# Designing a minibinder for a bacterial heme-binding protein

An arginine on a surface loop marked this site on a heme-binding protein from Pseudomonadota. Beside it ran an exposed strand edge and a helix, with hydrophobic side chains between them. All structures and binding outcomes here came from computation, and none was measured.

Target: MSLELASKAVDGAIKDCRKKGYSVAVAVVDRGGNVTALLRDRFAGPHTIETAIRKAWTANSFRQSTAVLAGMLKEGRIPDQVQHNPGALLVGGGLVITAQGETLGGIGVSGAPPGSSERDSIDGACAEAGLAAIWEDLELAE

Starting binder: SAAIAAAARALRSSLDALSDDDDEFDPENTQIFLRVELSSGKVVTLSLDGDGELKIGDEEFQLPRRTSKDAIVDLFERYLEREERRQ

Co-folded model of the target and the binder:
């Protein structure tokens, strides 16, 4: 996944959260889990940087949104020990970046207040907006 | 090169996402990290910490509270151009 697409995704997520009234950190990781682009908005707590990275890493590594993973953990469908991985964070706000059936990486957002549930997280909604900003580019990726 | 142009656009876009002012931004309490892979395979990182310290590869700059967006994009481009010439 190119830096240009990673940057557009991060910007889209930040802008959507700002429109909702929230300052967040957003990170995109590549398929290897390396951070490609990261922004922390003014007033987002400094803890949000590591949290956004771990959400992006988790979504990429497990090829699943962190909200779904959190639900699977609560339902006993994955072992509790997954949470002991130092890079893992099974909390809503992390999404997989996919194009044409391939995993390209992950996006993570941290800093908005919790929603009504893990599946309705505001961080997750901002991450969805980030993916929406690059969706056409992903469909036309070379 | 295409990689340098894309990196410059990414940095400018990041600065615009963090500041509504057309020309300037305040680096305090904002952070940026960009990882650029040049065609040679060299990796250059740019990072802005919350204290206004900008790092581009092995070079460091302390940014003022009113920093020109164009000026730091130019610094980044020039650094990347020098790195590309070091084949």

The 87-residue binder paired its first strand (residues 31–35) with the target's strand and laid its first helix against the target's helix. A binder loop met that arginine, target R42. Each variant was made from, and compared with, the best design so far, called the working design.

## The helix and the paired strand

What S13L with F33Y produced was weaker predicted binding. Binder S13 had hydrogen-bonded to target D11, whereas leucine only grazed that area. Y33 kept phenylalanine's packing on target V35 and backbone pairing with target L38, so the lost hydrogen bond was the likelier cause.

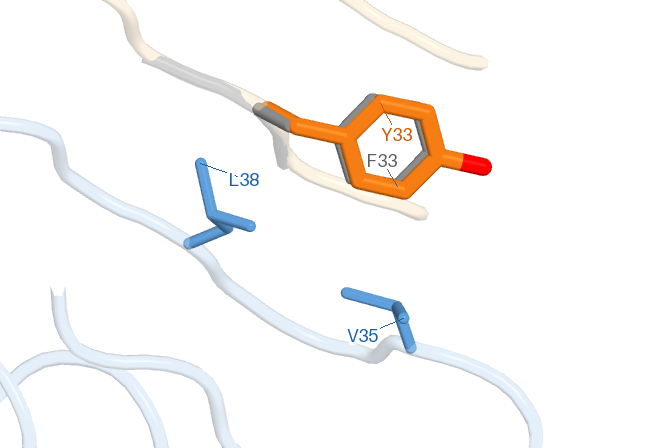
F33Y near target V35 and L38, with the old side chain gray, the new one orange and target residues blue. Throughout, dashed lines are the polar contacts of just the one model drawn; the text follows the consensus of the predictions, so the two can differ.

R9N, by the model's estimate, strengthened binding and became the working design. Asparagine gave up a salt bridge to target E4 and made no lasting contact. Elsewhere, binder L18 gained packing on target L39, while binder A17 lost a backbone hydrogen bond to target R18. These contacts did not readily explain the gain, but the salt bridge appeared dispensable.

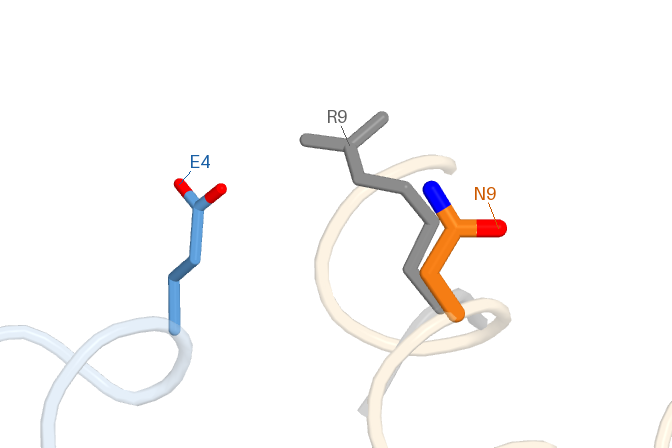
R9N beside target E4.

After A10L and L18Y, the binder showed a large loss in predicted affinity. Its pose changed: L10 lay against target S7, V10, D11 and L39 instead of L3, and Y18 left target L39 for hydrogen bonds with target D41 and R42. The larger side chains may not have fitted the original arrangement.

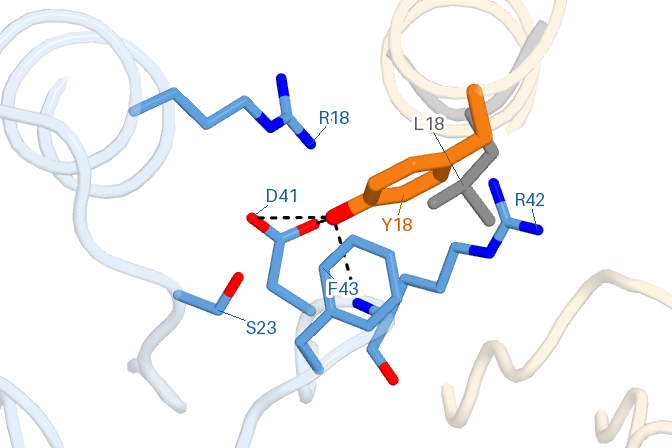
L18Y near target R18, D41 and R42, with the old binder laid onto the new pose.

## The loop and its neighbouring contacts

The binder bearing E28R and N29G outperformed the working design in the prediction and replaced it. The old residues had made backbone hydrogen bonds to target R42 and R40, while the new pair only brushed that region, so contacts offered no explanation. Glycine may have allowed a more relaxed loop conformation.

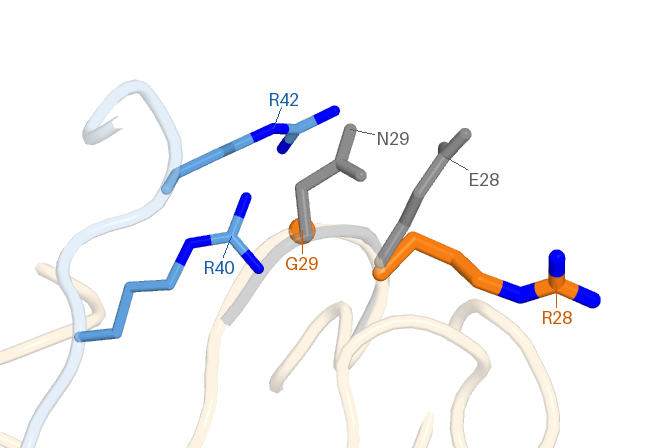
N29G and E28R near target R40 and R42.

What A17S with L18F gave was much weaker computed binding. Binder S17 hydrogen-bonded to target D11, and F18 packed on target L39, R40 and D41. However, binder S13 lost its bond to target D11, S14 its packing on target L39, and D26 its salt bridge to target R42. The new contacts seemed to come at the expense of established ones.

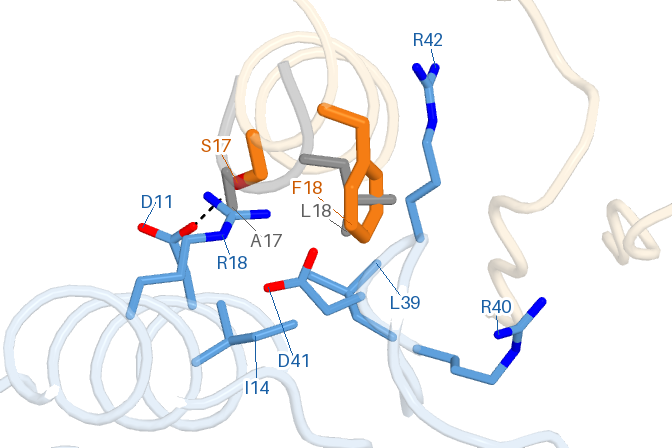
L18F and A17S near target D11, R18, L39 and D41.

A17Q, L18S, R28E and R35D together were expected to weaken binding greatly. No reliable pose emerged. Serine removed the hydrophobic side chain that had covered target L39, and aspartate at binder position 35 would have brought a negative charge near target D30, but neither could be singled out.

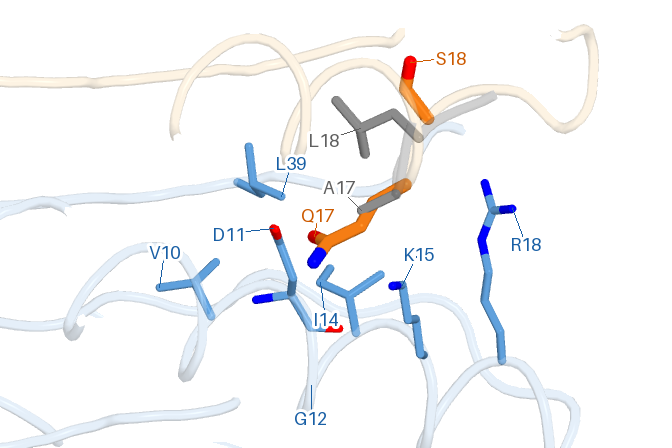
L18S and A17Q near target D11, R18 and L39, with the variant laid onto the earlier pose.

After A10Y, L18D, L34H and R35I, predicted affinity fell far below the working design's. The model could not place this binder with confidence. Leucines that had packed on target L39 and L3 became polar, and a large ring replaced the alanine beside target L3 and S7. Any of these could have disrupted the fit.

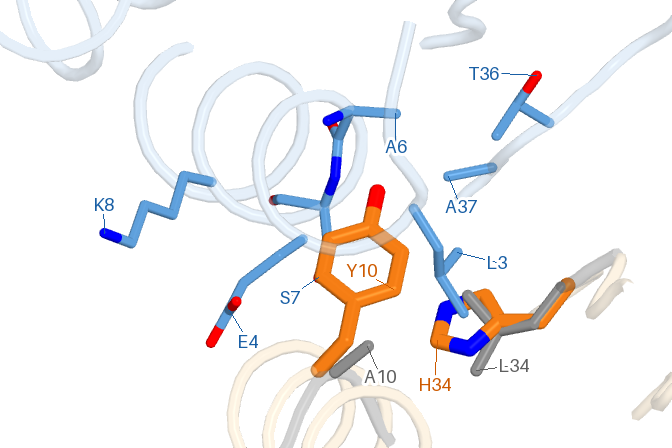
A10Y and L34H near target L3, S7 and A37, with the variant laid onto the earlier pose.

The binder bearing A7S, A10M, L18I and T30N badly underperformed the working design in the model. Its position on the target was uncertain too. Binder A7 had hardly reached the target, so likelier suspects were added bulk at 10, altered branching at 18, or loss of threonine's packing on target R42.

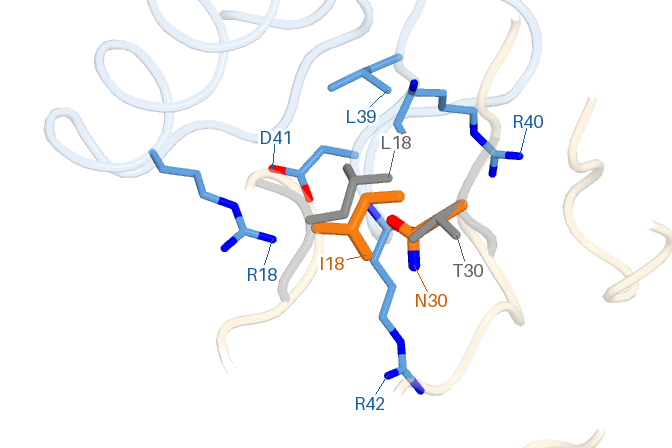
L18I and T30N near target L39 and R42, with the variant laid onto the earlier pose.

## The strand and target R40

What A10S, S14M, T30V and Q31D produced was tighter predicted binding, and all four were carried forward. Binder D31 replaced glutamine's side-chain hydrogen bond to target R40 with a salt bridge, keeping the backbone pairing and the packing on target I49. M14 reached target S7 as well as L39, S10 stayed small while hydrogen-bonding to target S7, and V30 still packed on target R42.

Binder residues 26, 28 and 29 also gained backbone hydrogen bonds to target R42 or R40, although binder L34 and R35 lost some packing. Charge pairing and fuller hydrophobic coverage plausibly helped, but the credit belonged to the set.

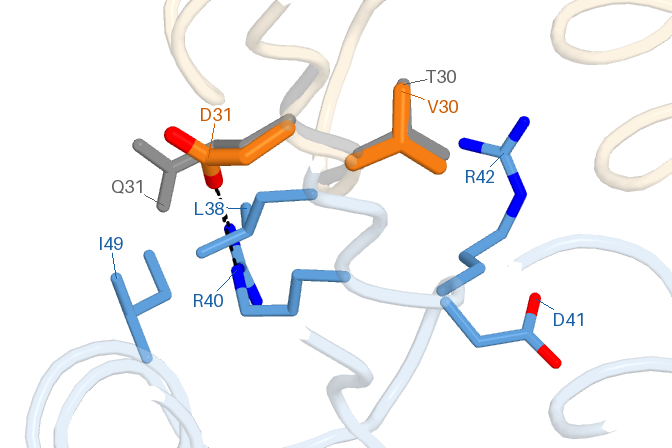
Q31D and T30V near target R40, R42 and I49.

D26L, G29S, D31S and R35W were forecast to weaken binding sharply. The salt bridges from binder D26, D31 and R35 to target R42, R40 and D30, respectively, all vanished. The strands remained paired and S29 kept its backbone hydrogen bond, suggesting that backbone contacts could not compensate for the missing charges.

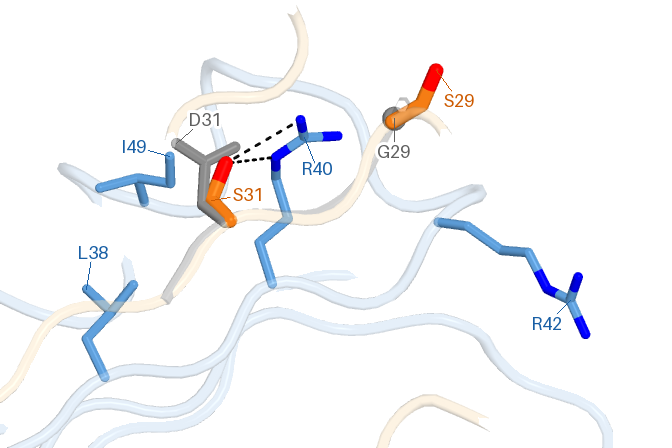
D31S and G29S near target R40, R42 and I49.

After A6G and F33Q, the binder showed a steep drop in computed affinity. It had no dependable pose. Alanine had packed on target E4 and phenylalanine on target V35. Glycine tends to destabilize helices and glutamine is a poor partner for valine, so either could have contributed.

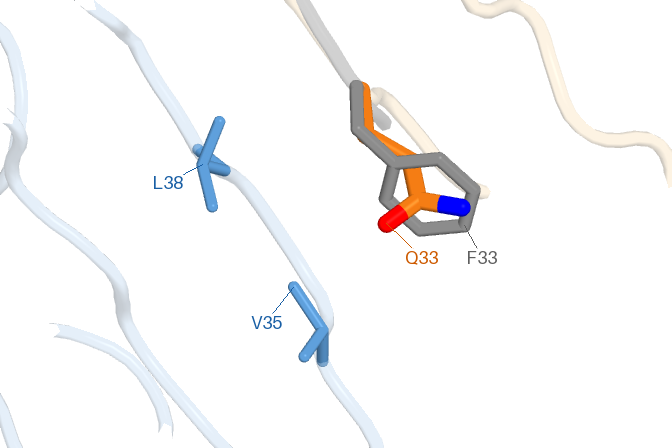
F33Q near target V35 and L38, with the variant laid onto the earlier pose.

## The patch around target L3

The binder bearing S10M alone was predicted to underperform the working design. Methionine packed on target E4 and S7 but lost serine's hydrogen bond to S7 and its contact with target L3. Binder A17, L18 and L34 also lost contacts. Like the earlier variants with large residues here, this suggested that position 10 had little room.

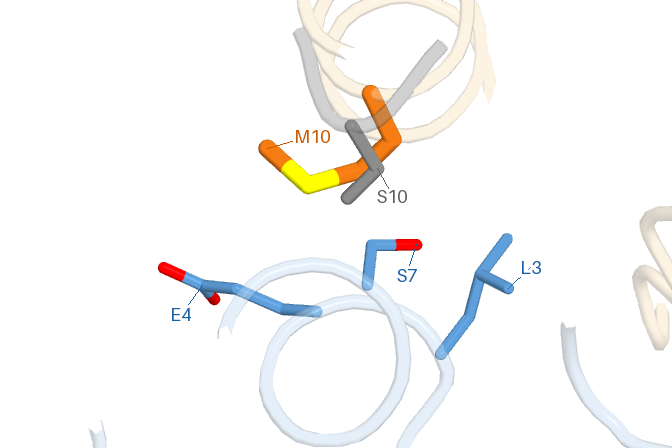
S10M near target L3, E4 and S7.

What V30L with L34Y yielded was weaker modelled binding. Binder L30 still packed on target R42, and Y34 added a hydrogen bond to the backbone of target L3 and packing on target A37. Binder S10 lost its contact with target L3, so the ring may have crowded this corner, though the cause was unclear.

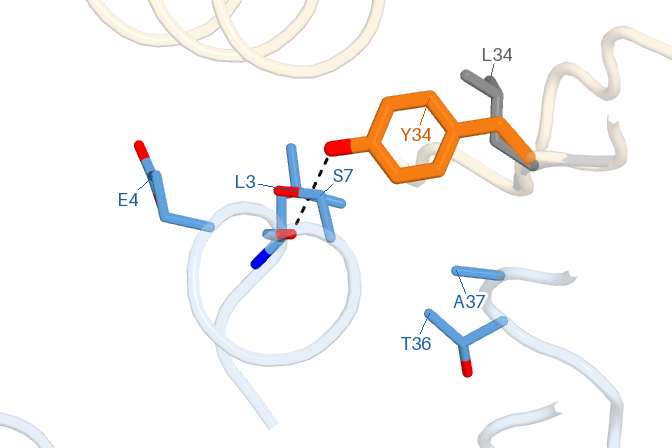
L34Y near target L3 and A37.

## Target L39 and the adjoining strand

M14S, D26E, V30P and D31N were expected to weaken binding severely. The model found no convincing pose. The substitutions shortened the side chain over target L39, lengthened the acid facing target R42 and neutralized the partner of target R40. Proline may also have constrained the loop.

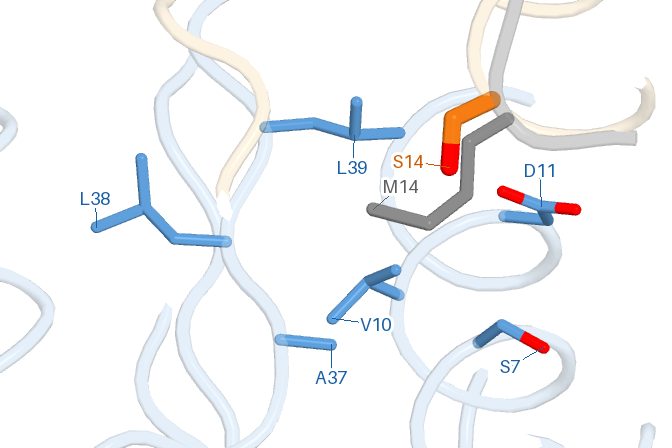
M14S near target S7 and L39, with the variant laid onto the earlier pose.

After M14F, L18M, V30I and F33Y, predicted affinity was about level with the working design, which was retained. Binder F14 spread onto target V10 and A37, while M18, I30 and Y33 preserved their predecessors' packing. Binder S13 and A17 lost contact with target D11, so gains and losses may have cancelled. Tyrosine at 33 appeared tolerable, at least in this combination.

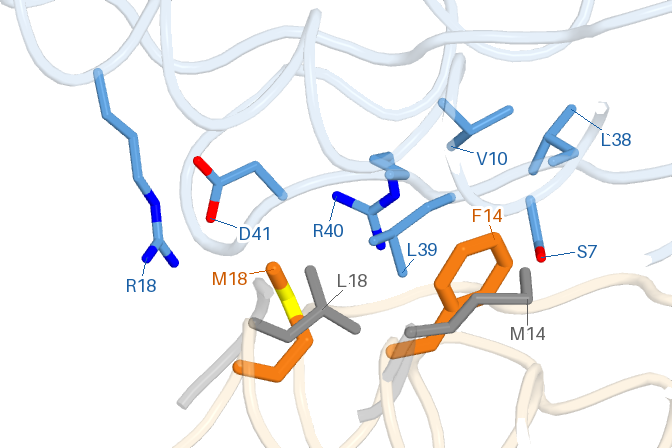
M14F and L18M near target S7, V10, L39 and D41.

The binder bearing S13A, M14V, L18F and I32A fell far short of the working design in the prediction. Binder A13 could not hydrogen-bond to target D11, V14 no longer reached target S7, and A32 scarcely met target L39. F18 still packed on that leucine, but apparently could not offset the smaller side chains elsewhere.

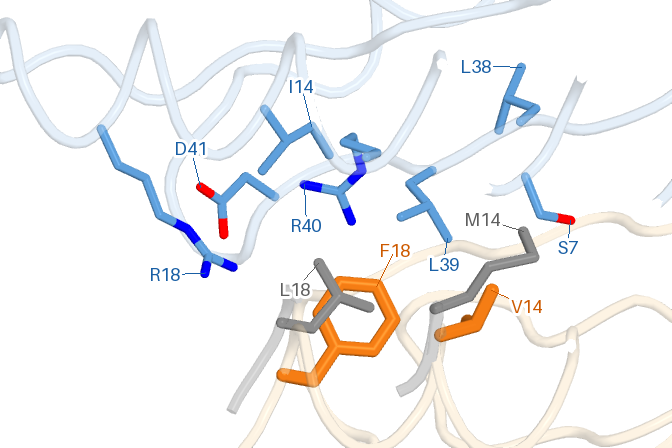
L18F and M14V near target S7, R18 and L39.

What M14I with I32V produced was far weaker predicted binding, conservative as both looked. Binder I14 kept target L39 but lost target S7, and V32, one carbon shorter than isoleucine, all but lost L39. Binder A17 and L18 also lost contacts with the target helix. Reach and shape seemed to matter here as well as hydrophobicity.

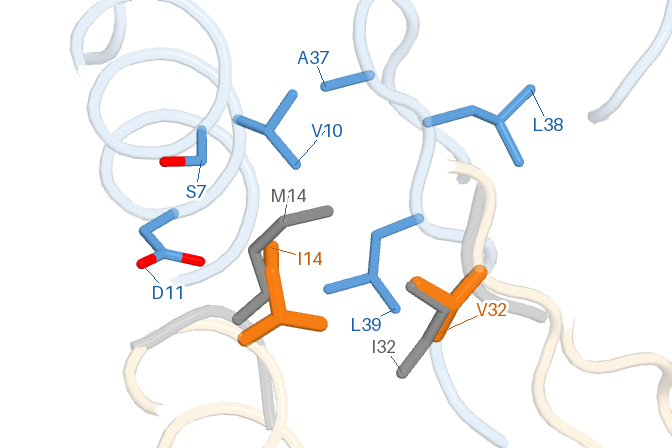
M14I and I32V near target S7, L38 and L39.

A6W and R35Y, by the model's reckoning, weakened binding. Tryptophan packed on target E4 just as alanine had. Tyrosine kept the backbone pairing with target T36 and packed against it, but gave up the salt bridge to target D30. That loss, or the contacts shed by binder A17, L18 and V36, could have been responsible.

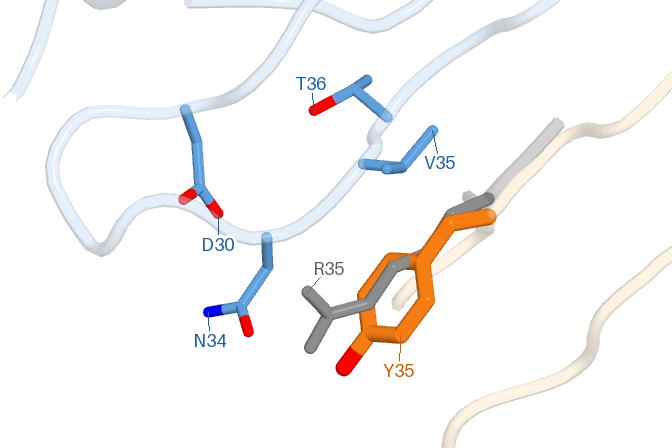
R35Y near target D30 and T36.

## The whole interface

The best design carried R9N, A10S, S14M, E28R, N29G, T30V and Q31D. It was predicted to bind far better than the start, with a confidently modelled interface.

Final binder: SAAIAAAANSLRSMLDALSDDDDEFDPRGVDIFLRVELSSGKVVTLSLDGDGELKIGDEEFQLPRRTSKDAIVDLFERYLEREERRQ

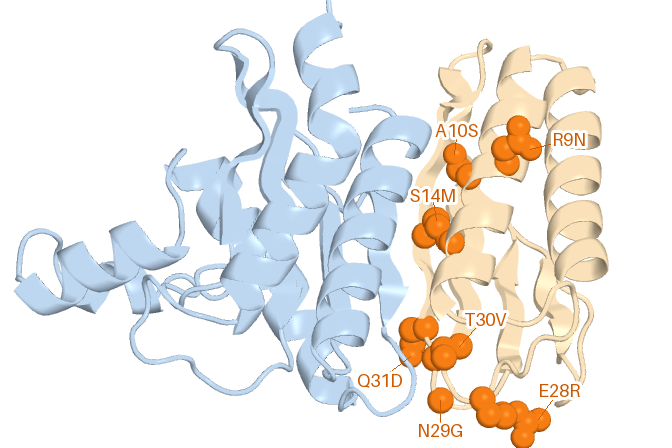
The final complex, with the target pale blue, the binder pale orange and side chains differing from the start as orange spheres.

The predictions favored a binder strand paired with target T36, L38 and R40, flanked by complementary charges: aspartates at binder 26 and 31 for target R42 and R40, and arginine at 35 for target D30. Target L39 was best covered by methionine or perhaps phenylalanine at binder 14, leucine or perhaps methionine at 18, and isoleucine at 32. Also favored were an aromatic ring at 33 against target V35, leucine at 34 against target L3, a small residue at 10 beside target S7, serine at 13 for target D11, and glycine at 29 with a compact hydrophobe at 30.

Most of these preferences were inferred from combined substitutions. The predictions did not require a salt bridge to target E4. They argued against bulk at binder 10, polar or aromatic residues at 18, shorter side chains at 32, valine or isoleucine at 14, and removing the charges facing target R40, R42 and D30.